# Binder variants against a Glaesserella parasuis HEPN protein

The target is the HEPN domain-containing protein from Glaesserella parasuis.

Target sequence: MIKHTELIERAEILSKQSSEIEWRDSIKHSYYYFYHELNQFLSKHKIDLMDKSYGEHQFAIEKLKSIENRSAKTLARYVQILKDKRVISCYKLDANVSQFQARQQLKECQNAIIKLKELDTLLQEK

Starting binder sequence: NKKARKIMDKIIKKIEKLIEKLSKLFKELKKKKDDEEEVFIFKLKINDVLGDIYSAIIQYFAVLMA

This is the structural model for those sequences.
Amino acid sequence: MIKHTELIERAEILSKQSSEIEWRDSIKHSYYYFYHELNQFLSKHKIDLMDKSYGEHQFAIEKLKSIENRSAKTLARYVQILKDKRVISCYKLDANVSQFQARQQLKECQNAIIKLKELDTLLQEK
Amino acid sequence: NKKARKIMDKIIKKIEKLIEKLSKLFKELKKKKDDEEEVFIFKLKINDVLGDIYSAIIQYFAVLMA
Repeated sequence: MIKHTELIERAEILSKQSSEIEWRDSIKHSYYYFYHELNQFLSKHKIDLMDKSYGEHQFAIEKLKSIENRSAKTLARYVQILKDKRVISCYKLDANVSQFQARQQLKECQNAIIKLKELDTLLQEK
Repeated sequence: NKKARKIMDKIIKKIEKLIEKLSKLFKELKKKKDDEEEVFIFKLKINDVLGDIYSAIIQYFAVLMA
């Protein structure tokens, strides 16, 4: 068992290393840190869908899209891009993944969390 | 050698296409600069293209130095 914060701490360490495999792992860990934050948010606000046919990551995006709020729909578009970057890092062995991209992903996942927290505050005010 | 030059030429063409894509994204951002939600998305898209350009440049110099 690990603490949720260990994912982002590990991503930070990996992003500073010198090998592409470590940079790819940083991208993966940054994304999963955000993904767990997203699932906690969706659970807290009891956001769910009748259609359960999606994969776990896409299901979370579809739940986010279902919120009647422009910020939530914007975040869903953002998360789709971050998910696609994780897919490249995990499966596209022929792609070139740089340290710069690993550090970008770390920052972009943190920006997504900030947007998610703003949305959390907005939904509490309703 | 010819194989290395062919690879480097392909990388240059990829960089040219990425620069064109970047230019189009900045044009779209200028049109939508007052829309905070669109700015949030365009910043990510621009950063994604910049990351791809950076990676392509690193690949170019790796081939040159081999």

Every structure and every effect on binding described here comes from computation, not experiment.

## Trial 1

Q: What does S to N at position 55, in the binder's second helix, do to the starting design?

A: The variant ranks higher and becomes the incumbent, the design on which the next trial builds. Like serine, N55 hydrogen-bonds to target S98 and Q101, but it also reaches the backbone of target N96. That extra reach probably outweighs the loss of binder D52's hydrogen bond to target Q101.

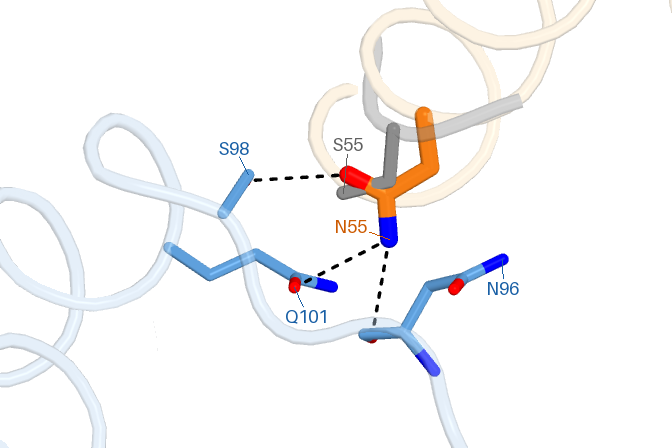
S to N at position 55, with the old side chain gray, the new one orange, and target N96, S98 and Q101 blue. The close-ups each come from a single predicted structure, whose polar contacts are dashed; some don't hold up in repeat predictions, and the text doesn't count them.

## Trial 2

Q: How does F to A at position 40, in the same helix, fare?

A: Predicted affinity is lower. The phenylalanine ring rests against target Y78, N111 and K115, whereas alanine only grazes Y78 and K115, so lost packing is the likely cost. Binder E37 also shifts its salt bridge from target K115 to R70.

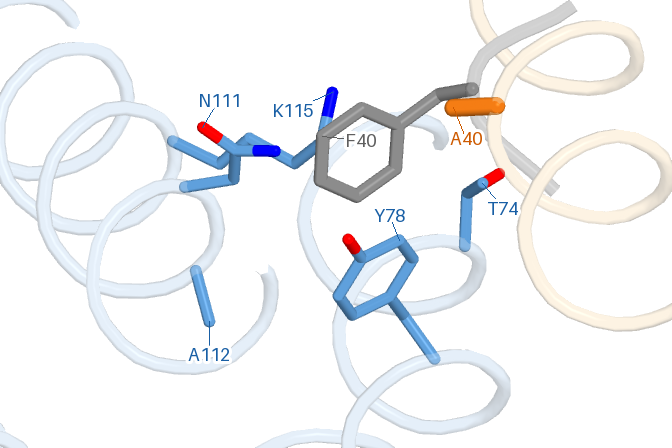
F to A at position 40, with target Y78, N111 and K115.

## Trial 3

Q: What follows from E to W at position 38, early in the second helix?

A: The design ranks far lower. Binder E38 forms salt bridges with target R70 and R77, which a bulky, neutral tryptophan cannot do. That may explain the drop, although the variant cannot be placed reliably on the target.

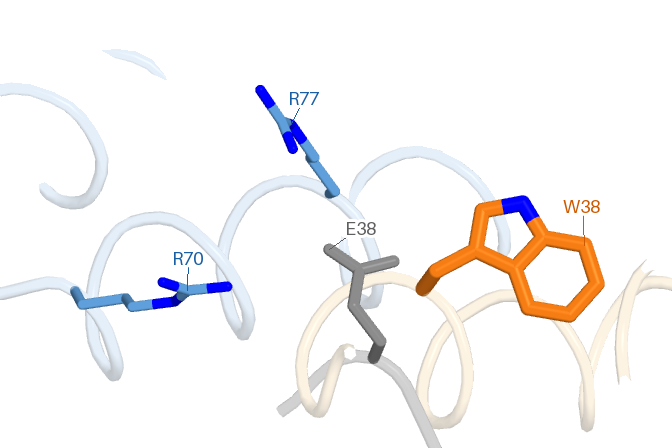
E to W at position 38, with target R70 and R77.

## Trial 4

Q: How does D to V at position 35, in the loop before that helix, compare with the incumbent?

A: Predicted affinity is much lower, and the binding geometry becomes uncertain. Valine lacks the charge that pairs binder D35 with target R70, suggesting that this salt bridge matters even though it comes from a loop.

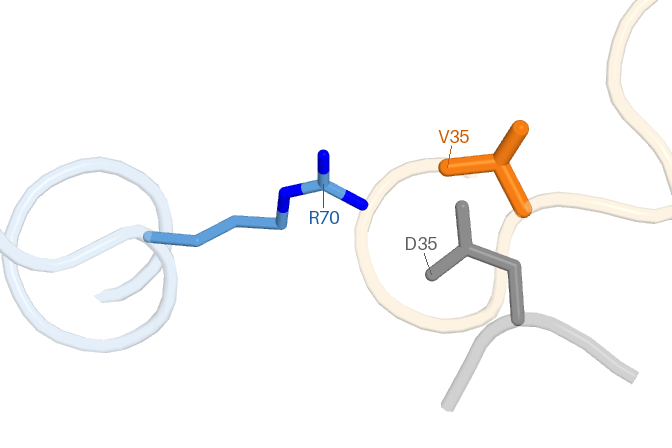
D to V at position 35, with target R70.

## Trial 5

Q: What happens with F to D at position 40 and L to F at position 44, one helical turn apart?

A: The pair ranks far lower, with no dependable model of the complex. In the incumbent, both residues touch target Y78, and L44 also meets target I81 and E108. Adding charge and bulk to this largely nonpolar contact could disrupt it, but this trial cannot separate the effects.

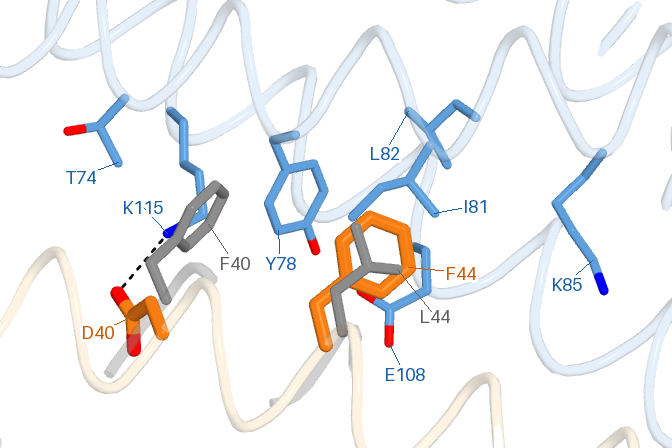
F to D at position 40 and L to F at position 44, with target Y78, I81, E108 and K115.

## Trial 6

Q: Where do F to I at position 42 and D to N at position 52, both in the second helix, leave the design?

A: It ranks higher, and both replacements enter the incumbent. Neither residue at position 42 makes lasting contact with the target, and position 52 only brushes target Q101 before and after. Binder D48 loses its salt bridge to target K85. These contacts do not explain the gain.

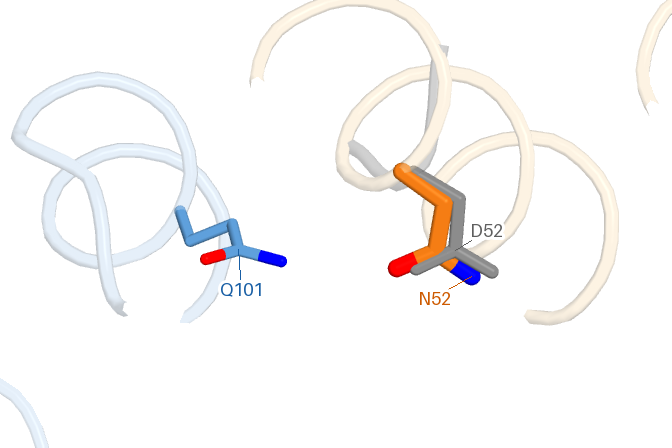
D to N at position 52, with target Q101.

## Trial 7

Q: What is the effect of E to I at position 37 with L to R at position 50, also in the second helix?

A: Predicted affinity is far lower, and no trustworthy placement emerges. Binder E37 lies against target R70, hydrogen-bonds to S71 and T74, and forms a salt bridge with K115. Binder L50 merely skims target F100 and Q104. Isoleucine cannot make glutamate's polar contacts, though the new arginine may also contribute to the drop.

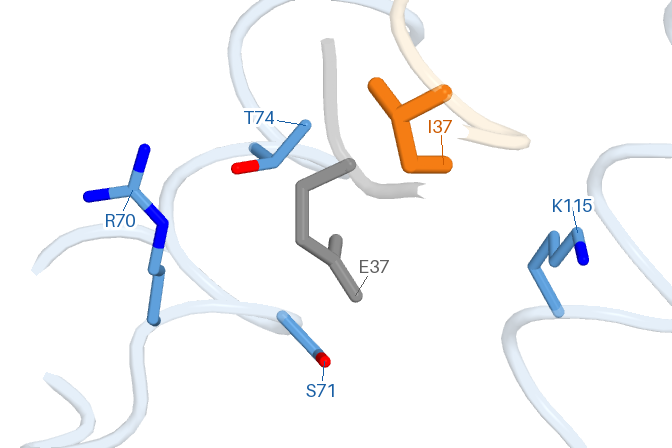
E to I at position 37, with target R70, S71, T74 and K115.

## Trial 8

Q: What does E to A at position 37 do alone?

A: This variant ranks far lower. Alanine still touches target T74, but the hydrogen bonds to S71 and T74 and the salt bridge to K115 are gone. The glutamate's polar network therefore appears central to the interface.

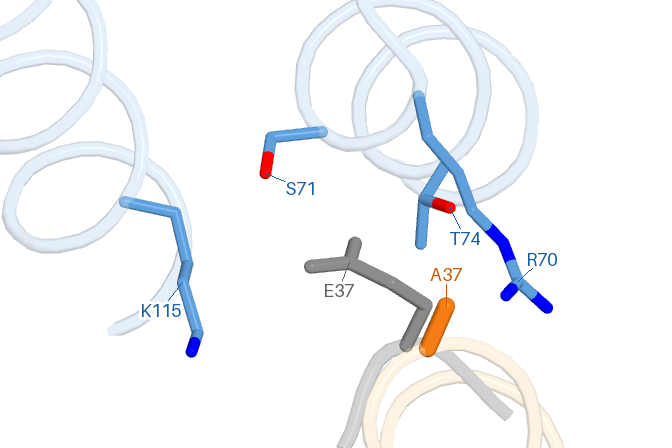
E to A at position 37, with target R70, S71, T74 and K115.

## Trial 9

Q: How do F to W at position 40 and I to E at position 41 fare together?

A: They rank much lower, and the modelled complex is unreliable. In the incumbent, I41 nestles against target T74, R77 and Y78, with F40 alongside. Glutamate may suit that packing poorly, tryptophan may be too large, or both.

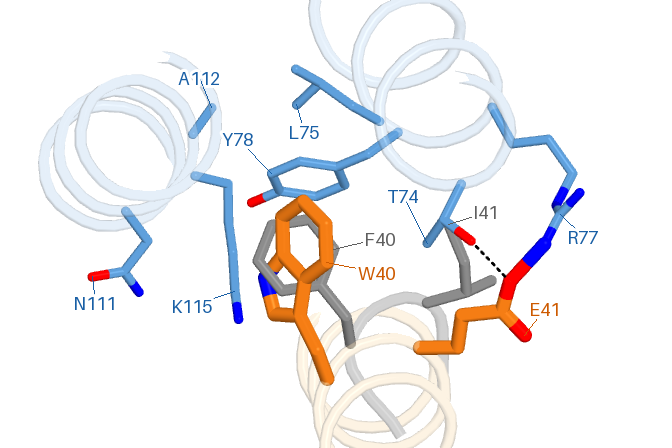
F to W at position 40 and I to E at position 41, with target T74, R77, Y78 and K115.

## Trial 10

Q: What about I to Y at position 41?

A: Predicted affinity is lower. Tyrosine keeps contact with target R77 and Y78 but trades T74 for I81, and binder E37 loses its hydrogen bond to target T74. The larger ring seems to disturb the fit there, at a cost not repaid by separating the positive charges of binder K45 and target R77.

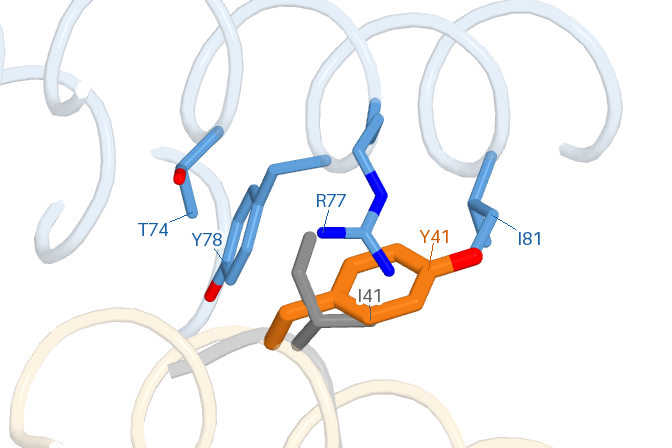
I to Y at position 41, with target T74, R77, Y78 and I81.

## Trial 11

Q: What comes of N to F at position 55 and Q to R at position 59, late in the second helix?

A: The design ranks far lower and has no well-defined position on the target. A phenylalanine side chain cannot supply N55's hydrogen bonds to target N96, S98 and Q101, while arginine adds length and charge where Q59 touches target N96. Either replacement could be responsible.

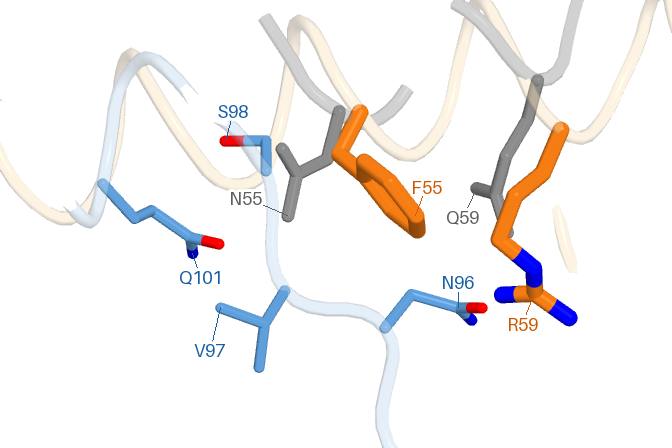
N to F at position 55 and Q to R at position 59, with target N96, S98 and Q101.

## Trial 12

Q: How does the design respond to E to D at position 37 plus F to L at position 40?

A: Its predicted affinity is much lower. The shorter aspartate pairs with target R70 instead of K115 and loses the hydrogen bonds to S71 and T74. Leucine retains contact with target Y78 and K115 but not N111. Binder E38 also loses its salt bridge to target R70, while binder K45 no longer sits near target R77. Charge alone may be insufficient at position 37, though the leucine clouds that inference.

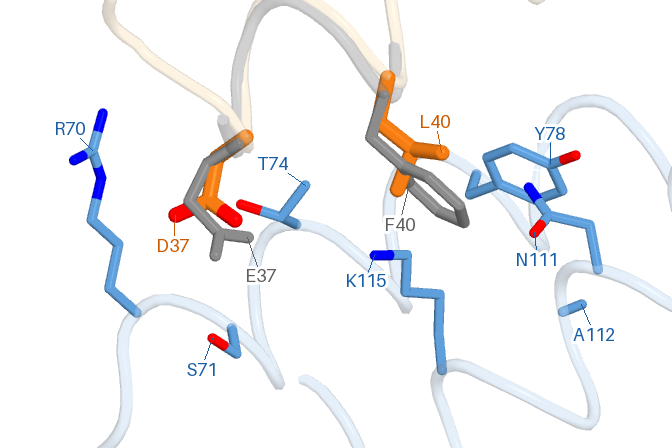
E to D at position 37 and F to L at position 40, with target R70, S71, T74, Y78 and K115.

## Trial 13

Q: Where does E to Y at position 37 rank?

A: It ranks far lower, with a structure too uncertain to interpret. Tyrosine can form hydrogen bonds, but its bulky, neutral ring probably cannot reproduce glutamate's links to target S71, T74 and K115.

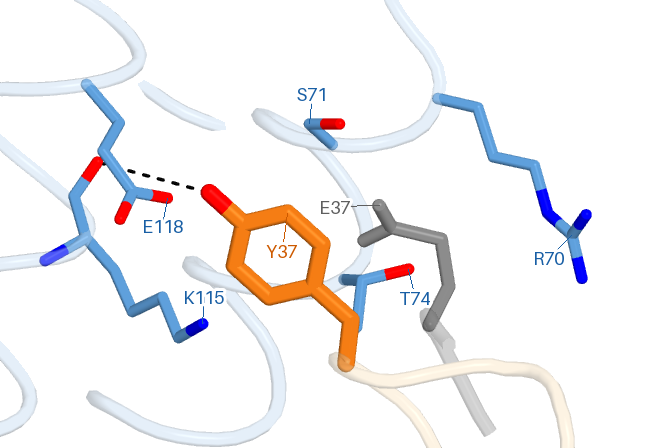
E to Y at position 37, with target R70, S71, T74 and K115.

## Trial 14

Q: What results from E to D at position 38 and N to Q at position 52?

A: Predicted affinity is far lower, and the binder's placement is unresolved. Binder N52 hardly contacts target Q101, whereas binder E38 bridges target R70 and R77. A shorter acid might fail to span those arginines, but neither replacement is tested alone.

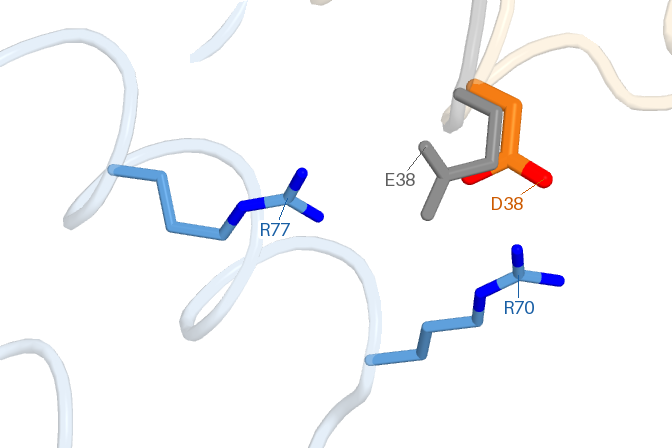
E to D at position 38, with target R70 and R77.

## Trial 15

Q: How does L to H at position 44 compare with the incumbent?

A: It ranks much lower and yields no credible bound arrangement. Leucine fits against target Y78, I81 and E108. The more polar histidine is probably a poor partner for the nonpolar surfaces of Y78 and I81.

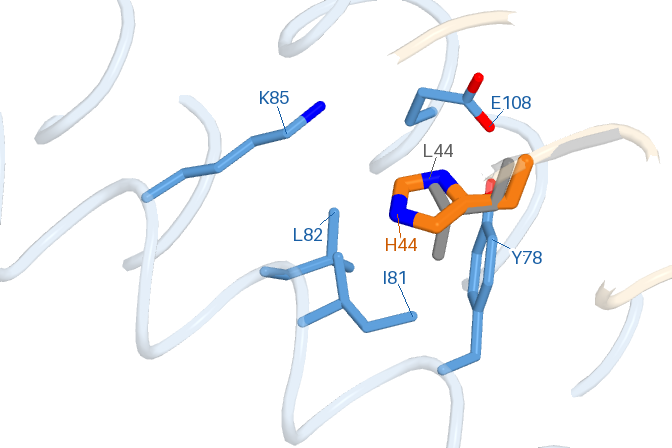
L to H at position 44, with target Y78, I81 and E108.

## Trial 16

Q: What does L to F at position 44 do by itself?

A: Predicted affinity is lower. Phenylalanine keeps leucine's partners and adds target L82, and binder D48 regains its salt bridge to target K85. However, binder I41 loses contact with target T74. The ring may nudge its neighbours out of place, so added contacts need not mean a better fit.

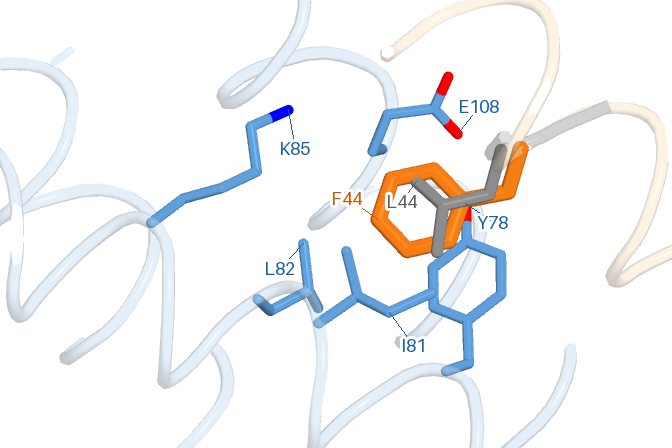
L to F at position 44, with target Y78, I81, L82 and E108.

## Trial 17

Q: What happens when I to Q at position 41 accompanies Y to M at position 54, farther along the helix?

A: The variant ranks far lower, and its contacts cannot be modelled with confidence. Glutamine puts a polar group where I41 meets target T74, R77 and Y78. Methionine removes the ring that lies against target S98 and F100. Packing could suffer at either site.

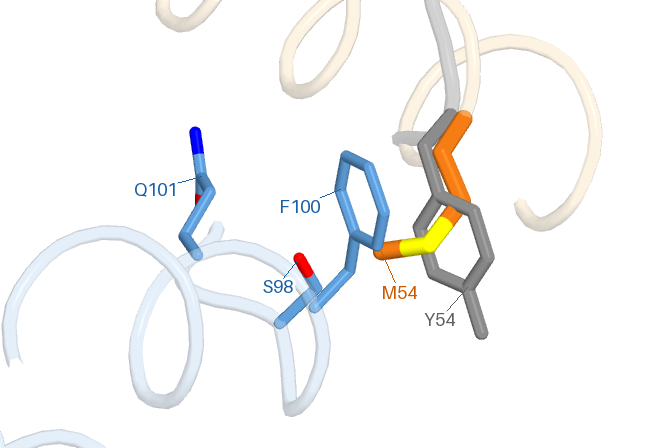
Y to M at position 54, with the variant laid onto the incumbent's pose beside target S98, F100 and Q101.

## Trial 18

Q: How does D to T at position 48, midway along the second helix, fare?

A: Predicted affinity is higher, and T48 joins the incumbent. Aspartate touches target K85 without a salt bridge in the preceding incumbent. Threonine keeps that contact and adds a hydrogen bond to K85, a plausible source of the gain.

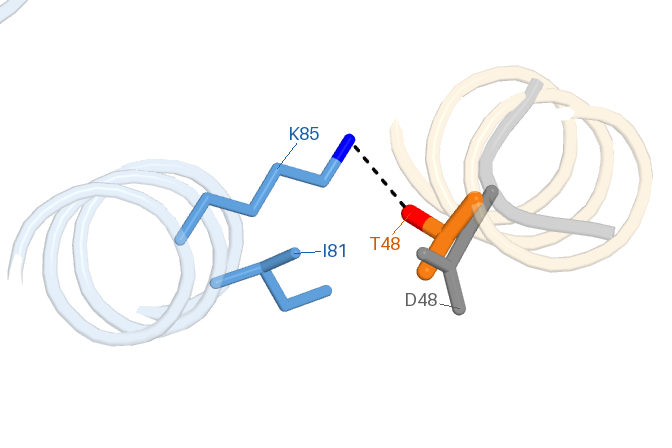
D to T at position 48, with target I81 and K85.

## Trial 19

Q: What is the effect of N to D at position 52?

A: The ranking is essentially unchanged, so the incumbent keeps N52. Both residues only graze target Q101. This hints that I42 accounts for the gain in trial 6, although position 48 has changed since then.

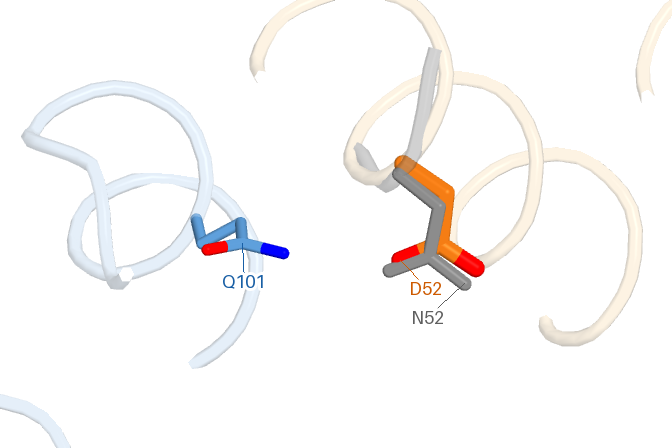
N to D at position 52, with target Q101.

## The best design and what the predictions favor

The best design combines F to I at position 42, D to T at position 48, D to N at position 52 and S to N at position 55. It ranks far higher than the start, and its interface is predicted with confidence.

Final binder sequence: NKKARKIMDKIIKKIEKLIEKLSKLFKELKKKKDDEEEVFIIKLKINTVLGNIYNAIIQYFAVLMA

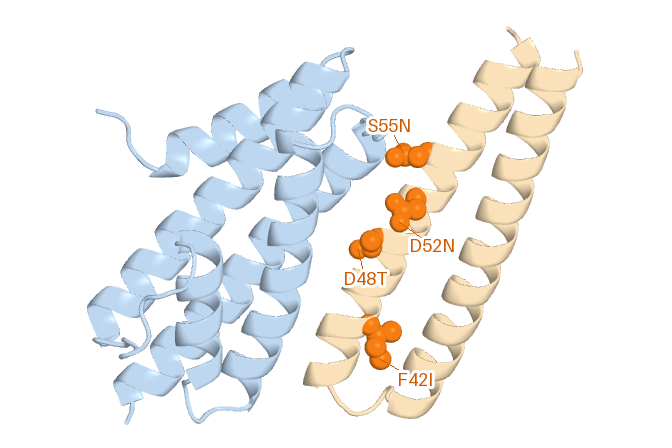
The final complex, with the target pale blue, the binder pale orange and the side chains that differ from the start as orange spheres.

The predictions favor an acidic cluster of binder D35, E37 and E38 facing target R70, R77 and K115, with E37 also hydrogen-bonding to target S71 and T74. Around target Y78, they favor closely fitted hydrophobic side chains: an aromatic F40 and aliphatic I41 and L44 on the binder.

Farther along, neutral hydrogen-bonding residues are preferred, with binder T48 meeting target K85 and binder N55 meeting target N96, S98 and Q101. Binder N47 hydrogen-bonds to target Q104 and E108, and binder Y54 lies against target S98 and F100, but neither is varied alone. Position 52 accepts either N or D.

The predictions argue against removing the cluster's charges, shrinking position 40 to alanine, or putting large rings at positions 41 and 44. Shortening the glutamates and adding polar groups to the hydrophobic patch also look unfavorable, though that evidence comes mostly from paired replacements.